# Redesigning a nanobody against a Protofrankia DUF433 domain-containing protein

The target is a DUF433 domain-containing protein from Protofrankia.

Target sequence: MRFTRITVNPAQMGGVPCPRGLRIPVATVVGTIADRMAVGEITSELPELTAEDVREALLFAAEAVREQQLPLLAGA

Starting nanobody, numbered sequentially rather than by an antibody scheme: DVQLVESGGGLVQPGGSLRLSCAASGRPVSSINVGWFRQAPGKAREFVVAILKTGTTLDAVSLEGRFTISRDNAKNTVYLQINSLRPEDTAVYYCASSRIPIYPGQVNESLFRYWGQGTLVTVSS

All structures and effects on binding here come from computational prediction, not from measurement.

## CDR3 at the target's loops and acidic patch

The first design makes two replacements in the binder's CDR3 loop, N108I and L111I. N108 lies against target R23 and hydrogen-bonds to its backbone, while L111 rests on target I24. For the binder carrying both, predicted association is disfavored relative to the starting design. I108 touches target M13 instead, and I111 touches target L46. Binder S110 takes over the backbone bond and P101 reaches target D35, but these apparently do not make up for the lost contacts. Either replacement could be responsible.

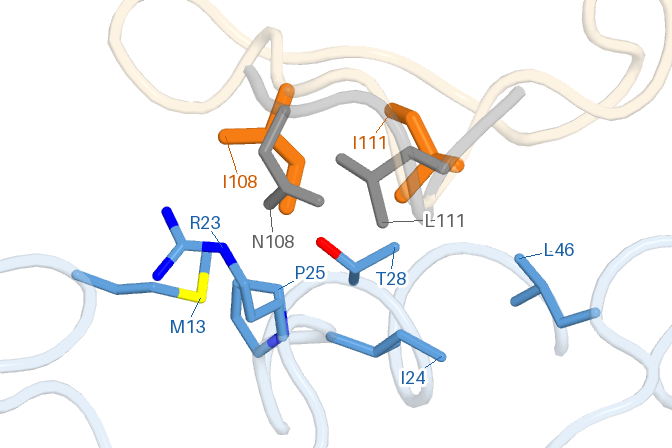
N108I and L111I near target M13, R23, I24 and L46, with old side chains gray, new ones orange and target residues blue. The close-ups each come from a single predicted structure, whose polar contacts are dashed; the text goes by what most predictions agree on, which may be fewer bonds.

The next design pairs R99F with Y103I. Binder R99 forms salt bridges with target E41 and E45 and a backbone hydrogen bond to E45, while Y103 only grazes target A27, T28 and G31. Grafting the pair onto the starting design loosens its predicted grip. F99 merely leans on E45, I103 meets A27, and binder P101 gains target D35. Losing the salt bridges and backbone bond is a plausible cost, though the two replacements cannot be separated.

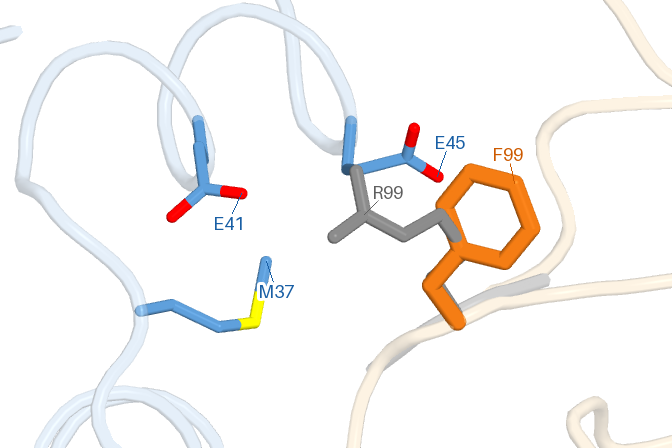
R99F beside target M37, E41 and E45.

Consider L111T, which alters the binder leucine resting on target I24. Relative to the starting design, predicted affinity is sharply lowered. The binder cannot be placed reliably, so there are no new contacts to interpret. Threonine is shorter and more polar than leucine, which suggests that this spot needs a hydrophobic side chain with enough reach.

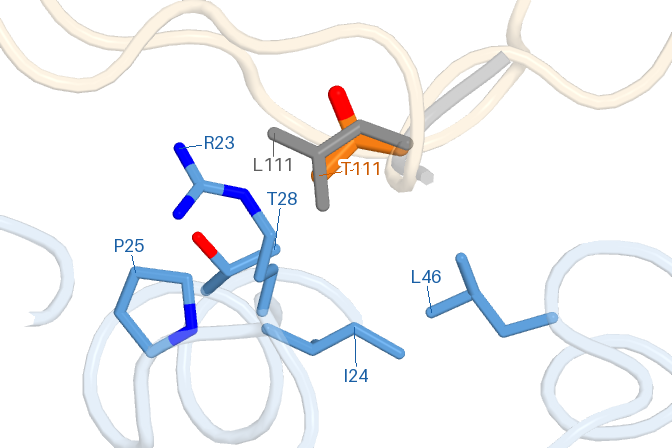
L111T with target I24, P25 and L46.

Y103H puts a smaller ring where the binder's tyrosine skims target A27, T28 and G31. With this variant, binding is expected to stay about level, and the starting design remains the best design so far. H103 makes no lasting contact with the target, so the tyrosine probably contributes little here.

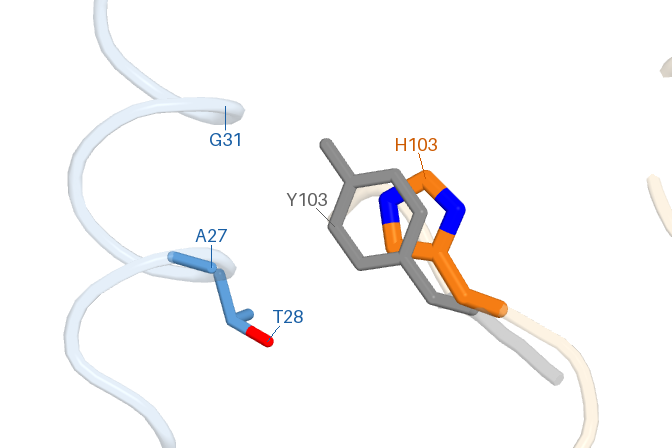
Y103H near target A27, T28 and G31.

S98G removes the side chain of a binder serine that only brushes target E45. As I read the prediction, S98G is a large loss for binding. No dependable bound structure emerges, and so faint a contact does not explain the result. Serine may help hold CDR3 in shape, whereas glycine allows the backbone many more conformations.

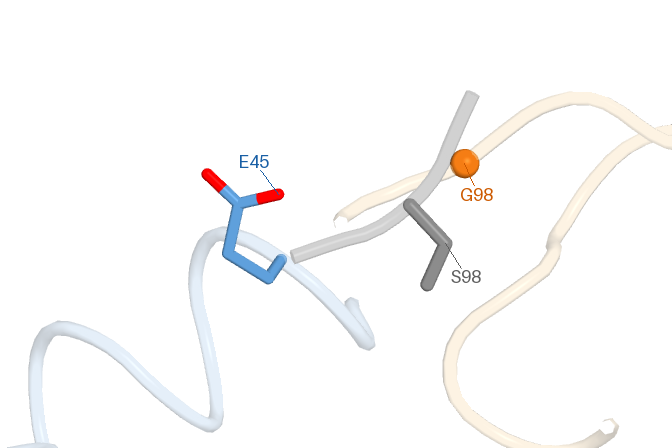
S98G beside target E45.

## The helix face from A27 to D35 and its surroundings

P101V and Y103F come together. Binder P101 sits against target G31 and T32, and Y103 is the ring skimming the same helix. Swapped into the starting design, the pair boosts predicted binding, and both are carried forward. V101 keeps proline's contacts, adds target D35, and makes backbone hydrogen bonds to target T28 and T32. F103 settles on target A27. Nearby, binder R99 gains target M37 but loses its E45 salt bridge, and I100 trades target M37 for T28. Unlike proline, valine has a backbone NH to donate and more freedom to adjust, which may enable the new bonds. This design alone cannot divide the credit.

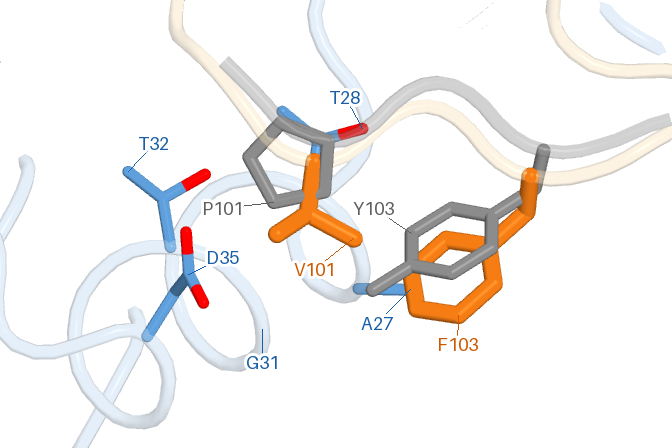
P101V and Y103F along target A27, T28, G31, T32 and D35.

I100V trims one carbon from the binder side chain lying among target T28, T32 and L46. For the binder carrying I100V, modelled association is favored over the best design so far, and the replacement is kept. V100 touches the same three residues, so the contacts do not explain the gain. Perhaps the smaller hydrophobic group fits with less crowding.

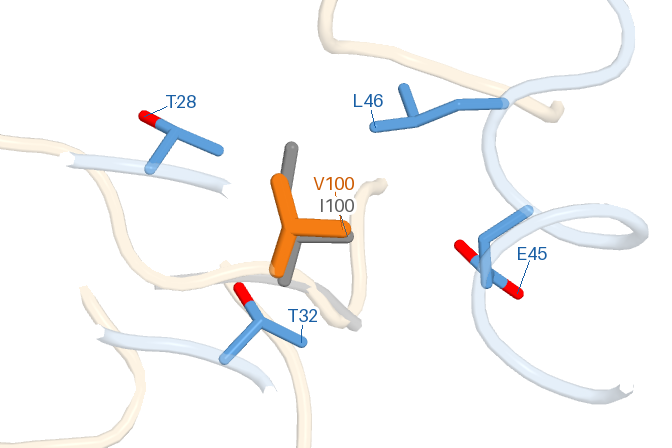
I100V among target T28, T32, E45 and L46.

S110A removes the hydroxyl from a binder serine lying against target R23. Grafting it onto the best design so far leaves the predicted grip essentially unchanged, and it is not kept. A110 still touches R23, suggesting that the hydroxyl is dispensable.

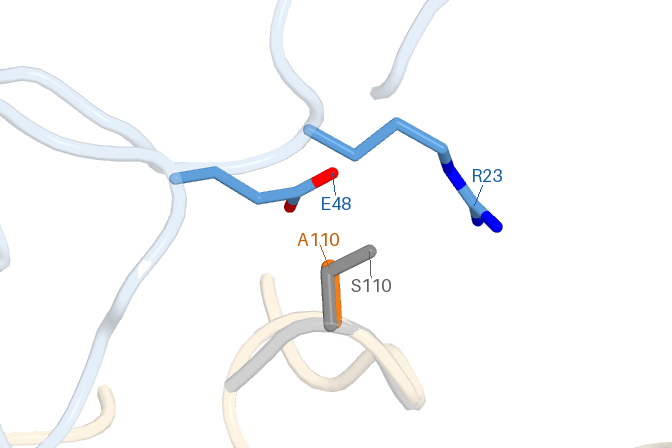
S110A near target R23 and E48.

Consider F103W with S110L, enlarging the binder side chains on target A27 and R23, respectively. Relative to the best design so far, computed affinity is lowered. Both contacts persist, and W103 even adds a hydrogen bond to the A27 backbone, so the contacts leave the loss unexplained. Extra bulk at either position may be hard to accommodate. An added hydrogen bond does not guarantee a better design.

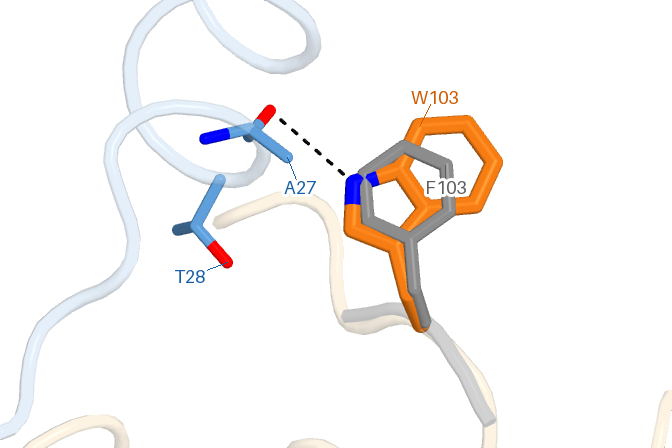
F103W beside target A27 and T28.

V100T puts a hydroxyl in place of one methyl of the binder valine touching target T28, T32 and L46. With this variant, binding is expected to decrease relative to the best design so far. T100 keeps T32 and L46 but loses T28. Threonine and valine have nearly the same shape, so polarity is the likely problem: burying a hydroxyl is costly unless it finds a hydrogen-bond partner.

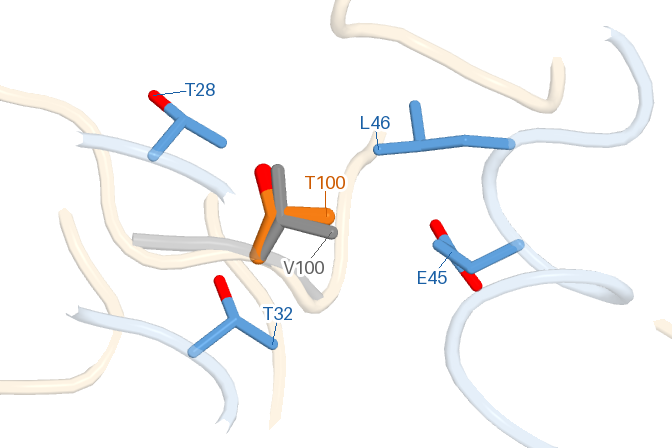
V100T among target T28, T32, E45 and L46.

## Around the target's E45

R99S shortens and neutralizes the binder arginine, which at this stage touches target M37 and E45, forms a salt bridge with E41 and makes a backbone hydrogen bond to E45. The way I see it, R99S is a non-event for predicted binding, and R99 stays. S99 loses M37 and the salt bridge but retains both the packing and the backbone bond with E45. Those retained interactions may matter more than the positive charge.

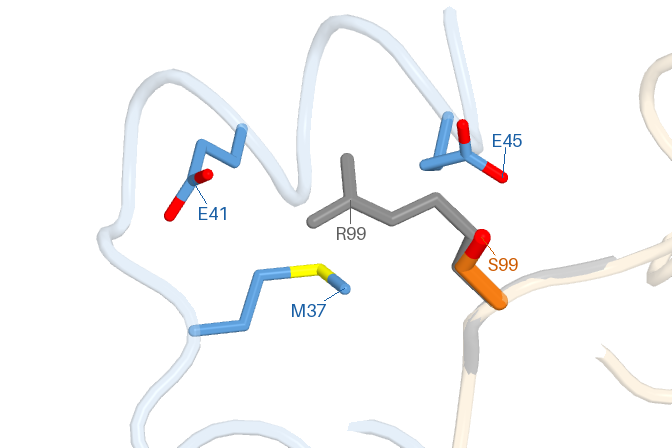
R99S near target M37, E41 and E45.

F103W now comes with R113N. Binder F103 rests on target A27, while R113 lies across target E45 and P47 and hydrogen-bonds to the S44 backbone. Swapped into the best design so far, the pair impairs modelled binding. W103 again bonds to the A27 backbone. The shorter N113 touches E45 and bonds to its backbone, giving up S44 and P47. That reduced reach may hurt, but tryptophan is common to two losing designs, and neither replacement is tested alone.

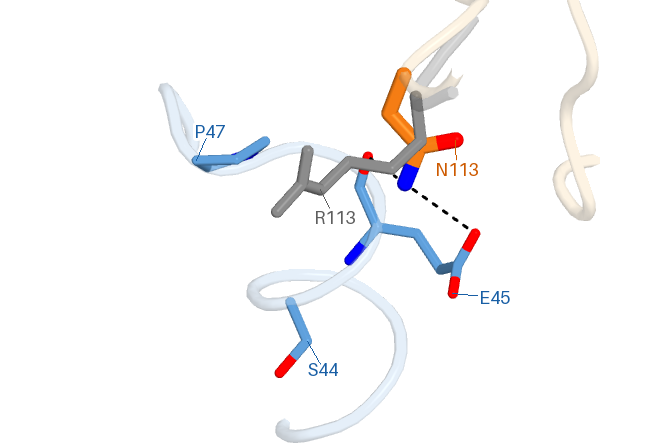
R113N beside target S44, E45 and P47.

S98K introduces a long, positive side chain where the binder's serine is in marginal contact with target E45. For the binder carrying S98K, predicted association is strongly disfavored relative to the best design so far. Lysine might seem a natural partner for glutamate, yet no trustworthy complex results. Since both removing and enlarging this side chain are so costly, serine probably has a structural role in a tight space, although the contacts cannot confirm it.

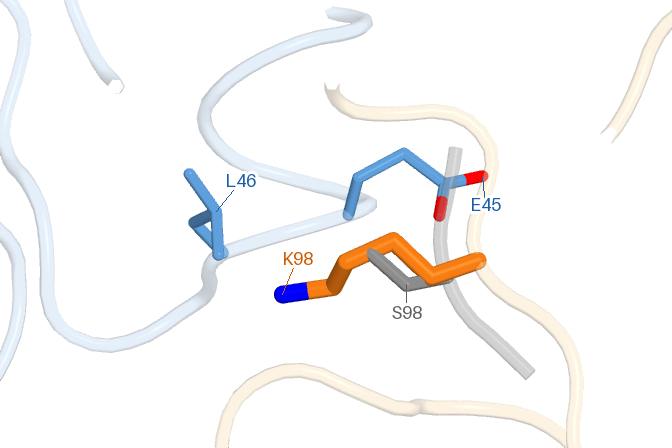
S98K near target E45 and L46.

## The M13 and R23 loops and the acidic side chains

F103Y and S110A restore the binder's hydroxyl on the ring touching target A27 and remove the one beside target R23. Grafting both onto the best design so far leaves its predicted grip about the same, and neither is kept. Y103 and A110 maintain those contacts. Because S110A is also neutral alone, tyrosine and phenylalanine appear interchangeable here. That points indirectly to P101V as the source of the earlier paired gain.

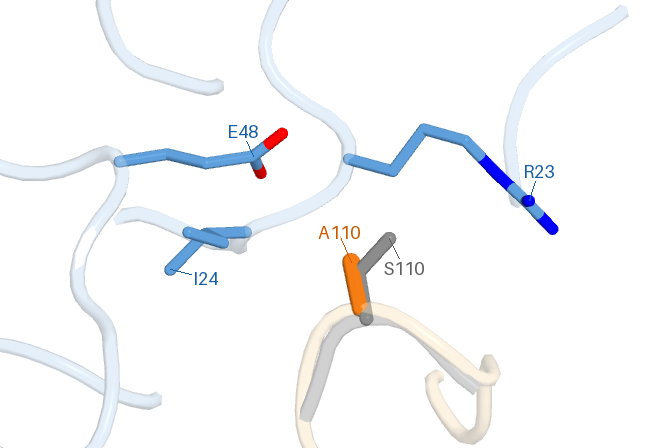
S110A with target R23, I24 and E48.

Consider N108S, which shortens the binder residue that lies on target R23 and hydrogen-bonds to its backbone. Relative to the best design so far, predicted affinity is raised, and N108S is carried forward. S108 preserves both interactions and adds target M13, while binder Q106 gains target V16. A smaller polar side chain probably lets the loop settle closer without sacrificing the hydrogen bond.

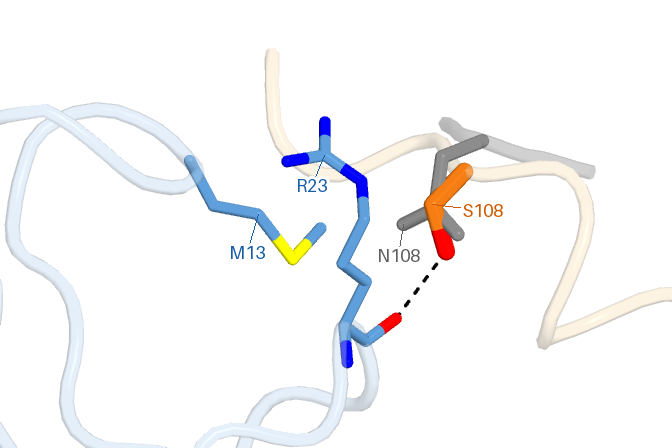
N108S beside target M13 and R23.

K53R alters a lysine in the binder's CDR2 that forms a salt bridge with target D35. With this variant, binding is expected to stay roughly level with the best design so far, so K53 remains. R53 makes the same salt bridge, suggesting that either positive group serves.

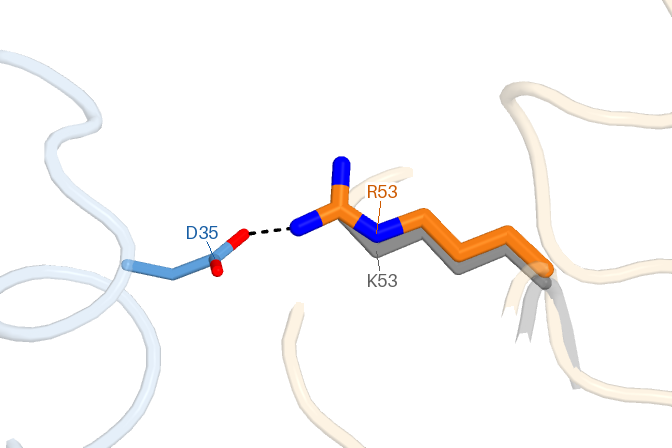
K53R beside target D35.

S108Y places a large ring where the binder's serine touches target M13 and R23 and bonds to the R23 backbone. As I read it, S108Y is a loss for predicted binding against the best design so far. Y108 contacts target M13 and P25 but leaves R23, whose backbone bond passes to binder S110. Binder V100 gains target E45, Q106 loses target V16, and R99 loses the E45 salt bridge it has meanwhile regained. The shift away from R23 resembles that in the design containing N108I, suggesting that bulky side chains here displace the loop.

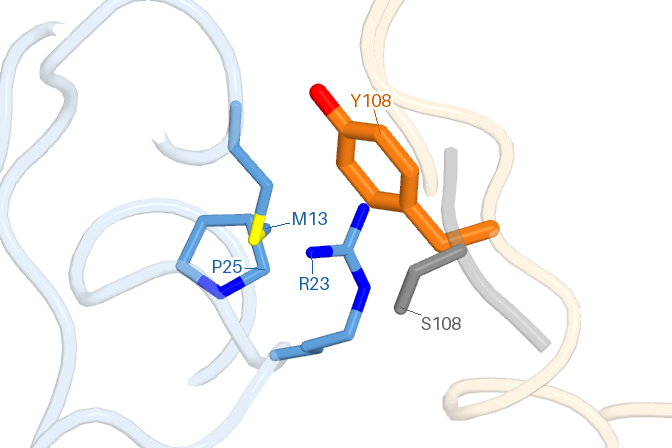
S108Y near target M13, R23 and P25.

R99E reverses the charge of the binder arginine that touches target M37 and pairs with target E41 and E45. Swapped into the best design so far, it impairs predicted binding. E99 keeps the packing and backbone bond with E45, but loses M37 and both salt bridges and puts a negative charge close to E45. Since uncharged serine is tolerated, repulsion is a likelier cause than the missing salt bridges.

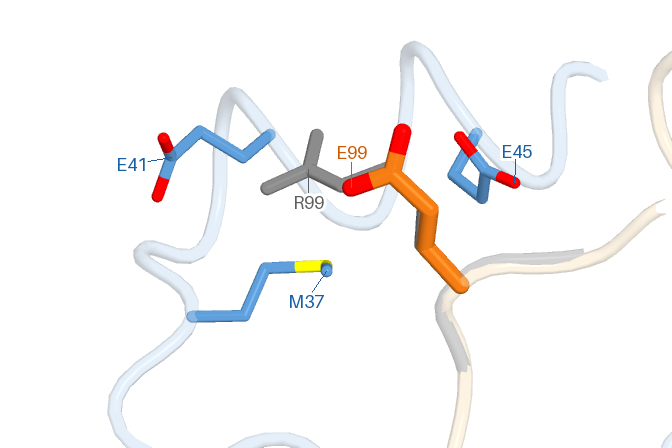
R99E beside target M37, E41 and E45.

## What this target wants from a binder

The best design overall carries I100V, P101V, Y103F and N108S. Its predicted binding is far better than that of the starting nanobody, and its interface is modelled with confidence.

Final sequence: DVQLVESGGGLVQPGGSLRLSCAASGRPVSSINVGWFRQAPGKAREFVVAILKTGTTLDAVSLEGRFTISRDNAKNTVYLQINSLRPEDTAVYYCASSRVVIFPGQVSESLFRYWGQGTLVTVSS

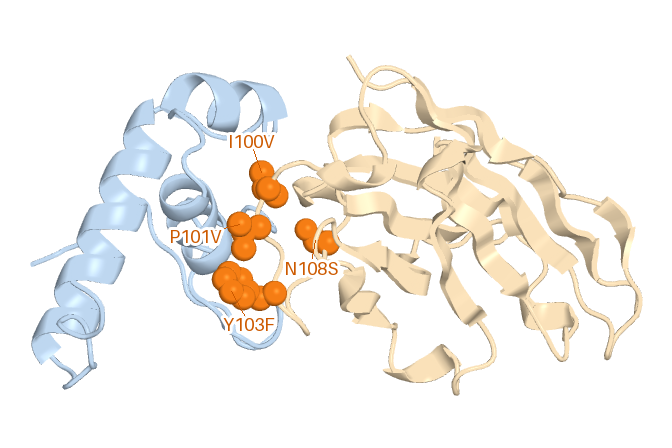
The whole final complex, with the target pale blue, the binder pale orange and side chains that differ from the start as orange spheres.

The predictions favor an interface carried by CDR3, with compact hydrophobic residues against the target helix. At binder position 100, valine suits target T28, T32 and L46 better than larger isoleucine or polar threonine. Valine at 101 makes backbone hydrogen bonds to target T28 and T32, though its benefit is inferred from paired replacements. Phenylalanine or tyrosine serves at 103.

Against the target's loops, the predictions favor a small hydrogen-bonding residue at binder position 108, with serine the best of those tried, and leucine at 111 to cover target I24 and P25. Serine or alanine suffices at 110. Binder S98 is worth preserving even though it hardly meets the target.

Near the target's acidic residues, binder position 99 accepts arginine or serine, both of which keep the backbone bond to target E45. Position 53 accepts lysine or arginine opposite target D35, and R113 is retained across target S44, E45 and P47.

The predictions argue against glycine or lysine at binder position 98, negative charge at 99, threonine at 100 or 111, and a large ring at 108. N108I, L111I, R99F, Y103I, F103W, S110L and R113N appear only in losing pairs, so each deserves caution, though none can be blamed individually.